Designing a minibinder against GDP-mannose pyrophosphatase

A tryptophan near the end of the chain is the only aromatic residue in this site on bacterial GDP-mannose pyrophosphatase, a surface otherwise rich in alanine, leucine and glycine. The 63-residue binder meets it with its first helix and third strand. All structures and changes in binding described here are computed, and none is measured.

Target: MKSDAFGVRASRSVYRGRILDVHEDTVRLPNGSEDVLEIVRHRGAAAVLPLYGPEDCQAGTGPDVVLLRQYRYAAGGTLWEAPAGKLDEGEAPESCAARELEEEAGIKASRLIPVTTLLTTPGFSDERVHLFLATGLQEGRQALEEHEVIECHRMPLAKAVALVLSGDIVDGKTVSLVLMAAIAPAVWGG

Starting binder: SKERMRRQIKYWKGFLENLGEFLKEIMGYNTESITVIQTEDSAILVLHAINKKGKKLDFPVFL

Here is the predicted structure of the unmutated complex.
Amino acid sequence: MKSDAFGVRASRSVYRGRILDVHEDTVRLPNGSEDVLEIVRHRGAAAVLPLYGPEDCQAGTGPDVVLLRQYRYAAGGTLWEAPAGKLDEGEAPESCAARELEEEAGIKASRLIPVTTLLTTPGFSDERVHLFLATGLQEGRQALEEHEVIECHRMPLAKAVALVLSGDIVDGKTVSLVLMAAIAPAVWGG
Amino acid sequence: SKERMRRQIKYWKGFLENLGEFLKEIMGYNTESITVIQTEDSAILVLHAINKKGKKLDFPVFL
């Protein structure tokens, strides 16, 4: 009965640019009807929140996180973001998280802890962002691309939580990671 | 171990105290107290706060 189940019956490429890959998919829906859905296809990404635990902080001050100030034209300015980037071809999400952490923040981590896979905009995109926490942080080598406008900031996790609550942090993957790190420390050994 | 849990409670109580200070600084909240609910193997710490409009808000940490 597989041919009568939900799913794609046809797909038409509408636009393929440097960033976007847009299709119209003819889909059989769970109620039996068909519709043509506009879908932005995405190869996936990883995001990682680096955490400094008690051993890396003054007594009574931690834990700390590292967040980026990153310019995003589509958002109208600069946002607080966890280090993140797209998967390379054939790249495992954990490898991507480690690579992007070093490239964007100059940090190596001895431990990457998977948290969840975030669906960012399921209403029109299949984008999946694999979320990680990182501990055992050591100095690495930052390697920004020419067009990247990024500043690295180490701050108390408590401050990051307050910035989420105030609406100063609004990036979905970053909100998710900050709150997960704070609410359930056992996940990352905090 | 009971000693490890006591150390974790002390550490994360400090975290919630710091959160309260940032909530006051950034959002104008007032923090009232921290409740610790402990079993043999776990704990829940709750920061009790009040926003500018007088609404009570709780911020938990699960150990």

Each round makes swaps in the binder and compares the variant with the running best, initially the starting design.

1. How does the variant with Leu19→Met and Phe22→Glu compare with the running best in affinity? On the helix, Leu19 touches the target's Ala158, Val161 and Ala162, and Phe22 its Pro156, Ala158 and Lys159. Prediction: it far outperforms the reference, and both swaps carry forward. Met19 lets go of Ala162, and Glu22 keeps only Lys159. An acid plausibly suits that positively charged neighbour better than a ring does, though the swaps are not separated.

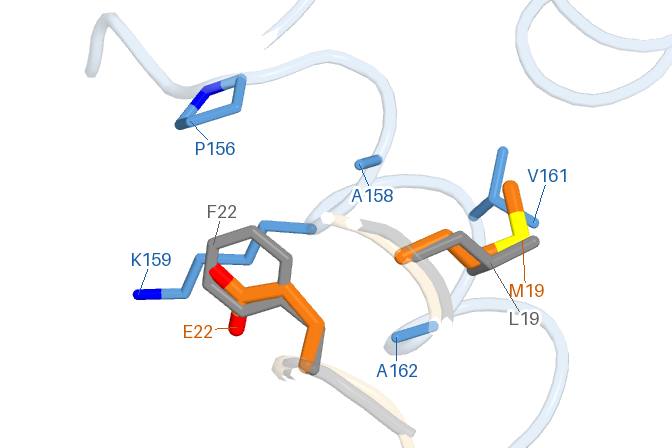
Phe22→Glu and Leu19→Met near the target's Ala158, Lys159 and Val161, with old side chains gray, new ones orange and target residues blue. Each close-up shows one of several predicted models, with close polar atoms joined by dashes; only those that persist from model to model count as bonds in the text.

2. Suppose Tyr11→Met, Gly14→Leu and Glu22→Tyr are introduced into the helix: what happens to binding? Tyr11 rests on the target's Pro54, Gly62 and Pro63, Gly14 grazes its Gly60, and Glu22 meets its Lys159. Prediction: it probably weakens greatly. Met11 keeps only Pro54, Leu14 leans on Gly60, and Tyr22 adds Pro156 and Ala158. Losing the charge at 22 or the ring at 11 may outweigh the added contact.

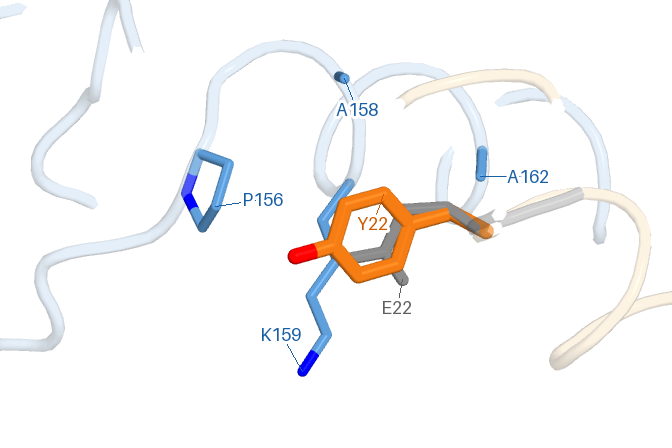
Glu22→Tyr beside the target's Pro156, Ala158 and Lys159.

3. How do Leu23→Phe and Phe59→Asp affect the favourability of binding? Helix residue Leu23 touches the target's Ala162, and strand residue Phe59 covers its Val161, Leu179, Ala182 and Ile183. Prediction: it goes down sharply. The variant has no reliable modelled position on the target. Burying a charge in that oily patch is probably costly, and Phe23 may add crowding.

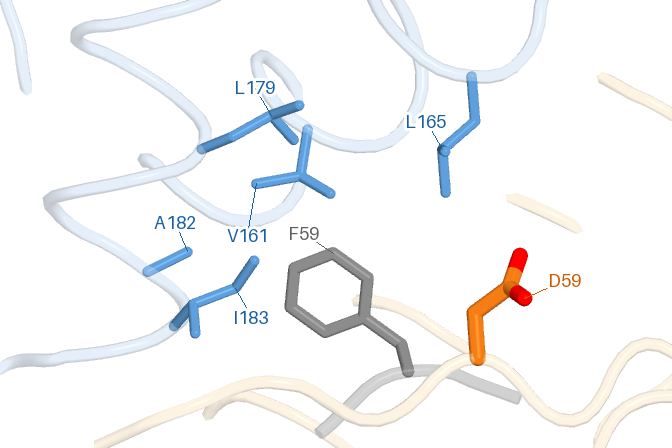
Phe59→Asp near the target's Val161, Leu179 and Ile183, with the variant laid onto the earlier design's pose.

4. What do Trp12→Tyr and Phe62→Val mean for target engagement? Helix residue Trp12 contacts the target's Pro63, Pro185, Trp188 and Gly190, while strand residue Phe62 forms a backbone-to-backbone hydrogen bond with its Ile183. Prediction: probably no real change, so the running best stands. Tyr12 keeps Pro185 and Gly190, and Val62 keeps the bond, which needs no particular side chain. A smaller ring seems adequate at 12.

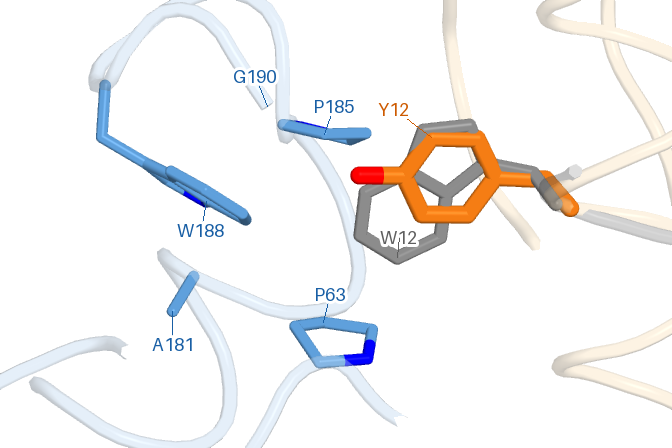
Trp12→Tyr beside the target's Pro63, Pro185 and Trp188.

5. What affinity change is expected from Gln8→Leu, Gly14→Ala and Val61→Gly? On the helix, Gln8 hydrogen-bonds to the backbone of the target's Gly190 and Gly14 skims its Gly60. On the strand, Val61 touches its Pro185. Prediction: a large decrease. No dependable binding arrangement emerges. Leucine's side chain cannot make the hydrogen bond and glycine may loosen the strand, but the cause is unresolved.

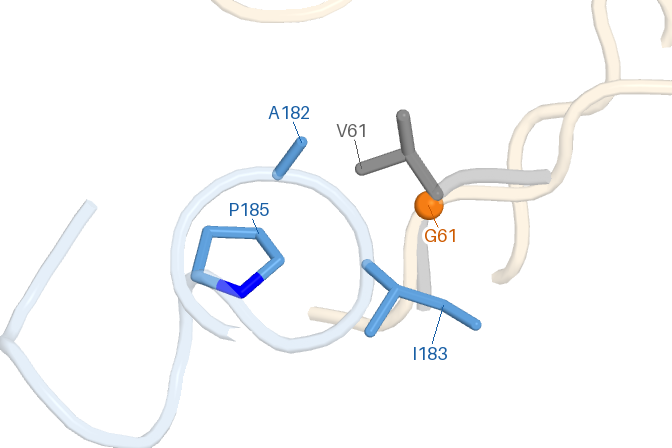
Val61→Gly near the target's Ala182, Ile183 and Pro185.

6. Do Trp12→Val and Ile26→Lys give the target a stronger partner? Trp12 lies against the target's prolines and Trp188, and Ile26, further along the helix, against its Leu163. Prediction: no, a much weaker one. Lys26 keeps Leu163 and forms a salt bridge with the target's Asp168, but Val12 only brushes Pro185. The ion pair probably cannot repay the loss of a broad ring.

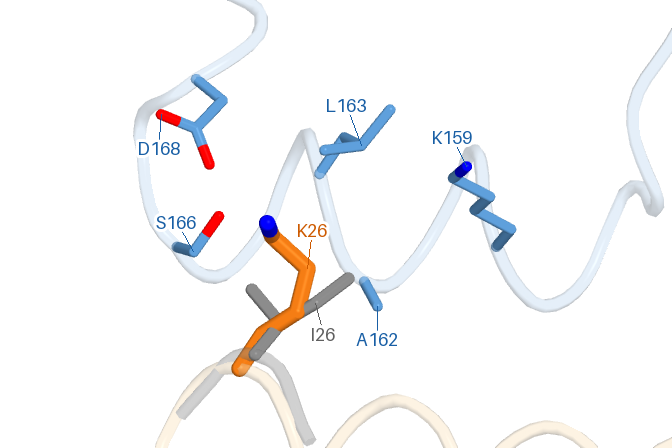
Ile26→Lys near the target's Leu163 and Asp168.

7. How does the variant with Phe15→Leu and Leu57→Met compare in affinity? Helix residue Phe15 sits among the target's Gly62, Leu157, Ala158 and Ala182, and strand residue Leu57 touches its Leu165. Prediction: it falls far short of the reference. Its placement is too uncertain to read contacts from. Both swaps stay hydrophobic, which suggests that shape matters at one or both positions.

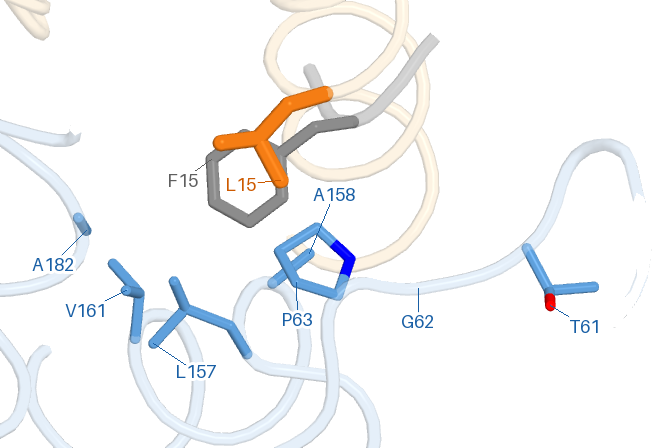
Phe15→Leu among the target's Gly62, Leu157, Ala158 and Ala182.

8. Suppose the binder takes Phe15→Met, Ile26→Val and Pro60→Lys: what happens to binding? Phe15 reaches the target's Gly62, Leu157, Ala158 and Ala182, Ile26 meets its Leu163, and strand residue Pro60 lightly touches its Ala182 and Ile183. Prediction: it likely weakens a great deal. Met15 trades Gly62 and Ala182 for Pro63, Val26 keeps Leu163, and Lys60 just reaches Ile183. As in round 7, the missing ring is a suspect, though removing proline could also reshape the strand.

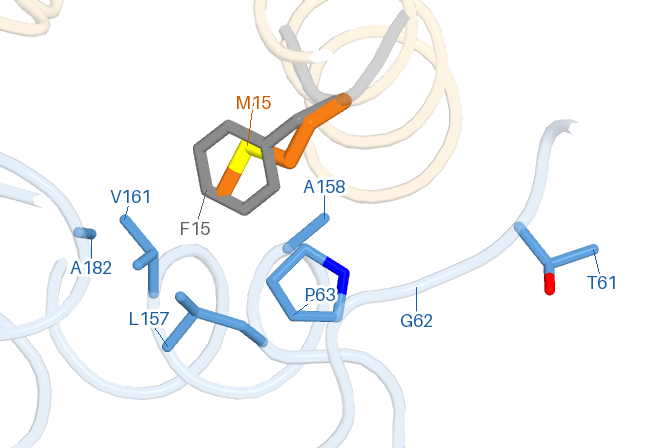
Phe15→Met near the target's Pro63, Leu157, Ala158 and Ala182.

9. How is the favourability of binding affected by Tyr11→Phe, Asn18→Gln and Leu57→Val? Tyr11 lies on the target's Pro54, Gly62 and Pro63, helix residue Asn18 on its Thr61 and Ala158, and Leu57 on its Leu165. Prediction: it drops steeply. Phe11 adds the target's Gly53 and Cys57, Gln18 keeps only Ala158, and Val57 loses steady contact. The binder's Phe59 also leaves Val161 and Leu179, so a loosened strand may be responsible.

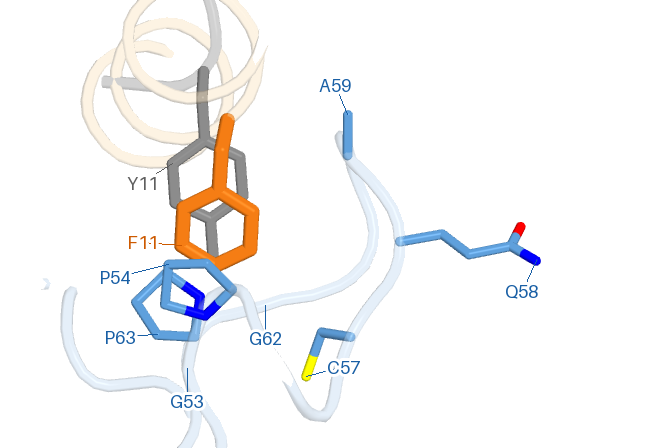
Tyr11→Phe beside the target's Gly53, Pro54, Cys57 and Pro63.

10. What follows for target engagement from Asn18→Ser and Val61→Ile? Asn18 spans the target's Thr61 and Ala158, and Val61 meets its Pro185. Prediction: probably weaker engagement. Ile61 still touches Pro185, but Ser18 keeps only Thr61. Serine may be too small to span the gap, although the bulkier isoleucine could contribute.

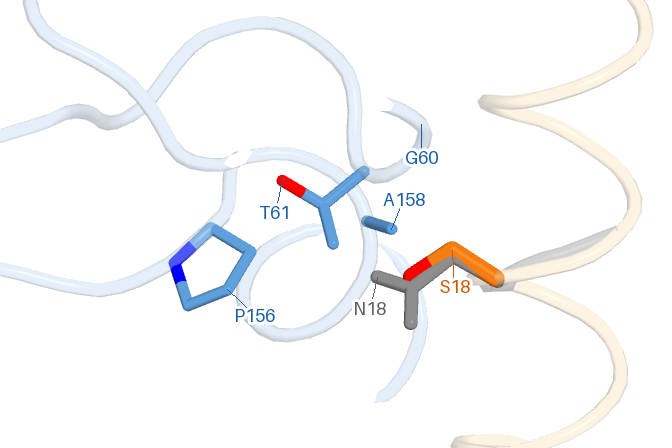
Asn18→Ser near the target's Thr61 and Ala158.

11. What is the expected affinity change with Tyr11→Arg and Met19→Gln? Tyr11 contacts the target's Pro54, Gly62 and Pro63, and Met19 its Ala158 and Val161. Prediction: a large decrease. Arg11 keeps Pro54 and hydrogen-bonds to the backbone of the target's Gly190. Gln19 keeps both neighbours and bonds to the Ala158 backbone. Even so, a polar amide may be a poor fit for that nonpolar spot.

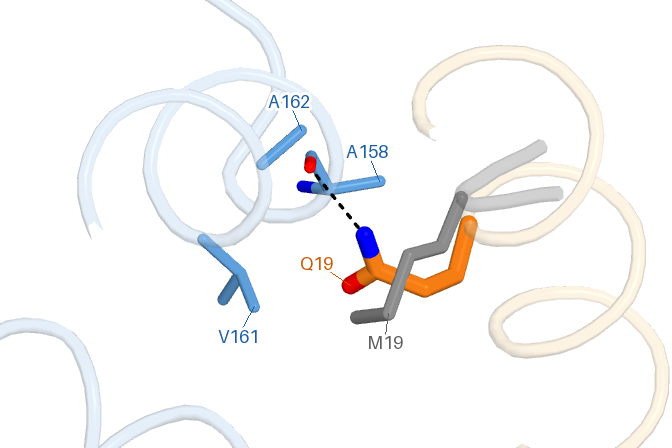
Met19→Gln beside the target's Ala158, Val161 and Ala162.

12. Do Asn18→Thr and Asn30→Thr make the binder a stronger partner? Asn18 touches the target's Thr61 and Ala158, while Asn30, on the first strand, has no lasting contact. Prediction: no, an equivalent one, and neither swap is kept. Thr18 holds both neighbours and Thr30 stays clear. Threonine's methyl group may supply the bulk that serine lacks.

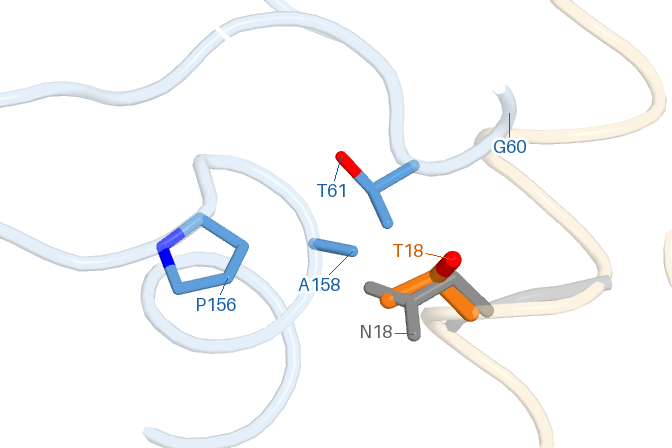
Asn18→Thr near the target's Thr61 and Ala158.

13. How does the variant with Tyr11→Phe and Leu57→Tyr compare in affinity? Tyr11 rests on the target's Pro54, Gly62 and Pro63, and Leu57 on its Leu165. Prediction: it falls well short of the reference. Phe11 preserves those contacts, but Tyr57 loses Leu165 and the binder's Phe59 slips off Leu179. This points to position 57, although round 9 also removes the Tyr11 hydroxyl, so that loss cannot be excluded.

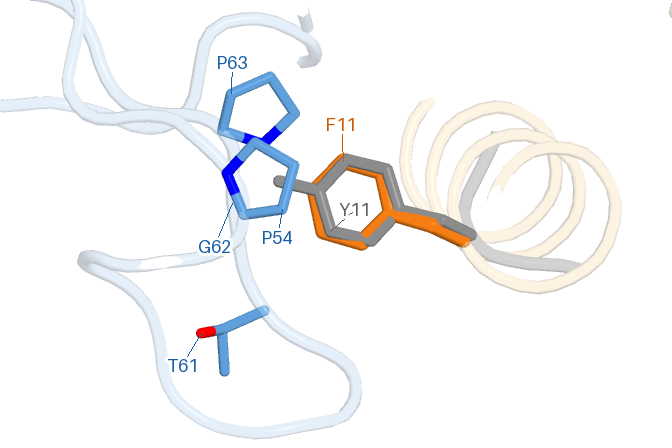
Tyr11→Phe beside the target's Pro54, Gly62 and Pro63.

14. Suppose Tyr11→Arg is paired with Val61→Ala: what happens to binding? Tyr11 contacts the target's Pro54, Gly62 and Pro63, and Val61 its Pro185. Prediction: probably little change at all, and the running best stays. Arg11 again touches Pro54 and bonds to the Gly190 backbone, while Ala61 merely grazes the target's Ala182 and Ile183. Arginine appears tolerable here, making Gln19 the likelier problem in round 11.

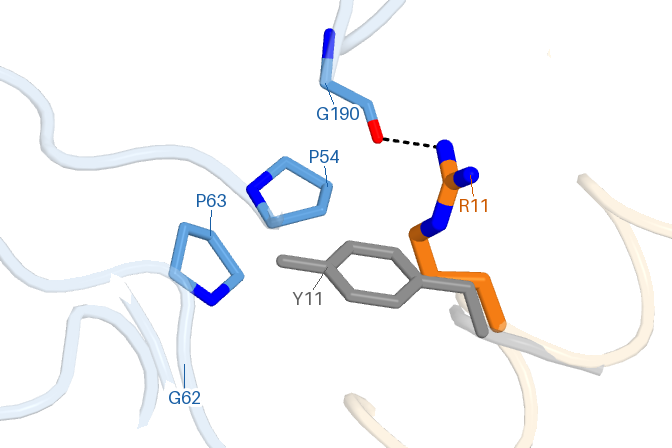
Tyr11→Arg near the target's Pro54, Pro63 and Gly190.

15. How do Met19→Leu, Glu32→Gln and Ile50→Val affect the favourability of binding? Met19 touches the target's Ala158 and Val161, while Glu32 and Ile50, on the first and second strands, make no consistent contact. Prediction: it goes up, and all three swaps carry forward. Leu19 regains the target's Ala162, and Gln32 and Val50 remain off the interface. Leucine may fit more snugly, though the other swaps could act indirectly.

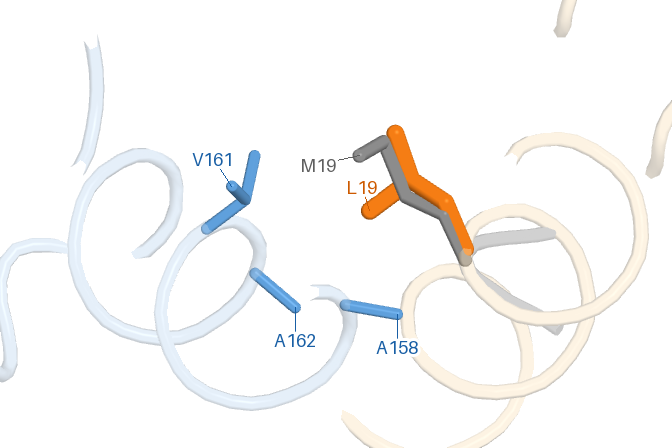
Met19→Leu beside the target's Ala158, Val161 and Ala162.

The round 15 design is the overall best, predicted to bind far better than the start, with a confidently modelled interface. It differs by Phe22→Glu, Glu32→Gln and Ile50→Val. Only Glu22 among these touches the target, making it the likeliest source of the gain.

Final binder: SKERMRRQIKYWKGFLENLGEELKEIMGYNTQSITVIQTEDSAILVLHAVNKKGKKLDFPVFL

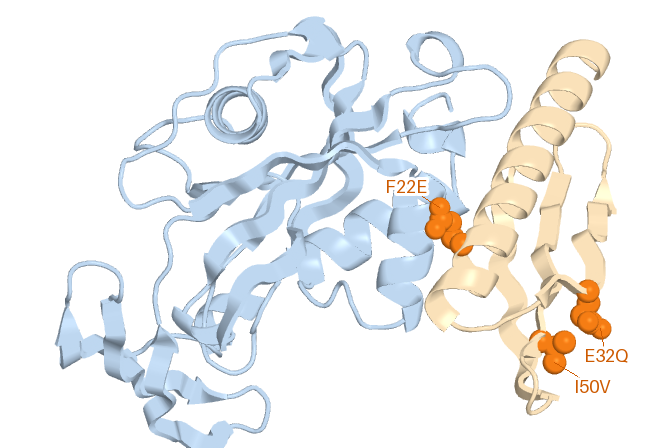
The final complex, with the target pale blue, the binder pale orange and side chains that differ from the start as orange spheres.

What does this target want? Since swaps come in groups, each preference is an inference. On the binder's helix, the predictions favor an aromatic ring at 12 against the target's Pro185, phenylalanine at 15 against its Leu157 and Ala182, leucine at 19 against its Val161 and Ala162, and glutamate at 22 beside its Lys159. Tyrosine or arginine appears workable at 11, as does asparagine or threonine at 18.

On the binder's third strand, they favor Leu57 against the target's Leu165, Phe59 over its Val161 and Leu179 patch, valine or alanine at 61, and a backbone at 62 that pairs with its Ile183. They argue against a charge at 59, a polar group at 19, glycine at 61, replacing Leu57, and giving up the rings at 12 or 15. A new salt bridge or hydrogen bond does not guarantee better predicted binding when nonpolar fit suffers.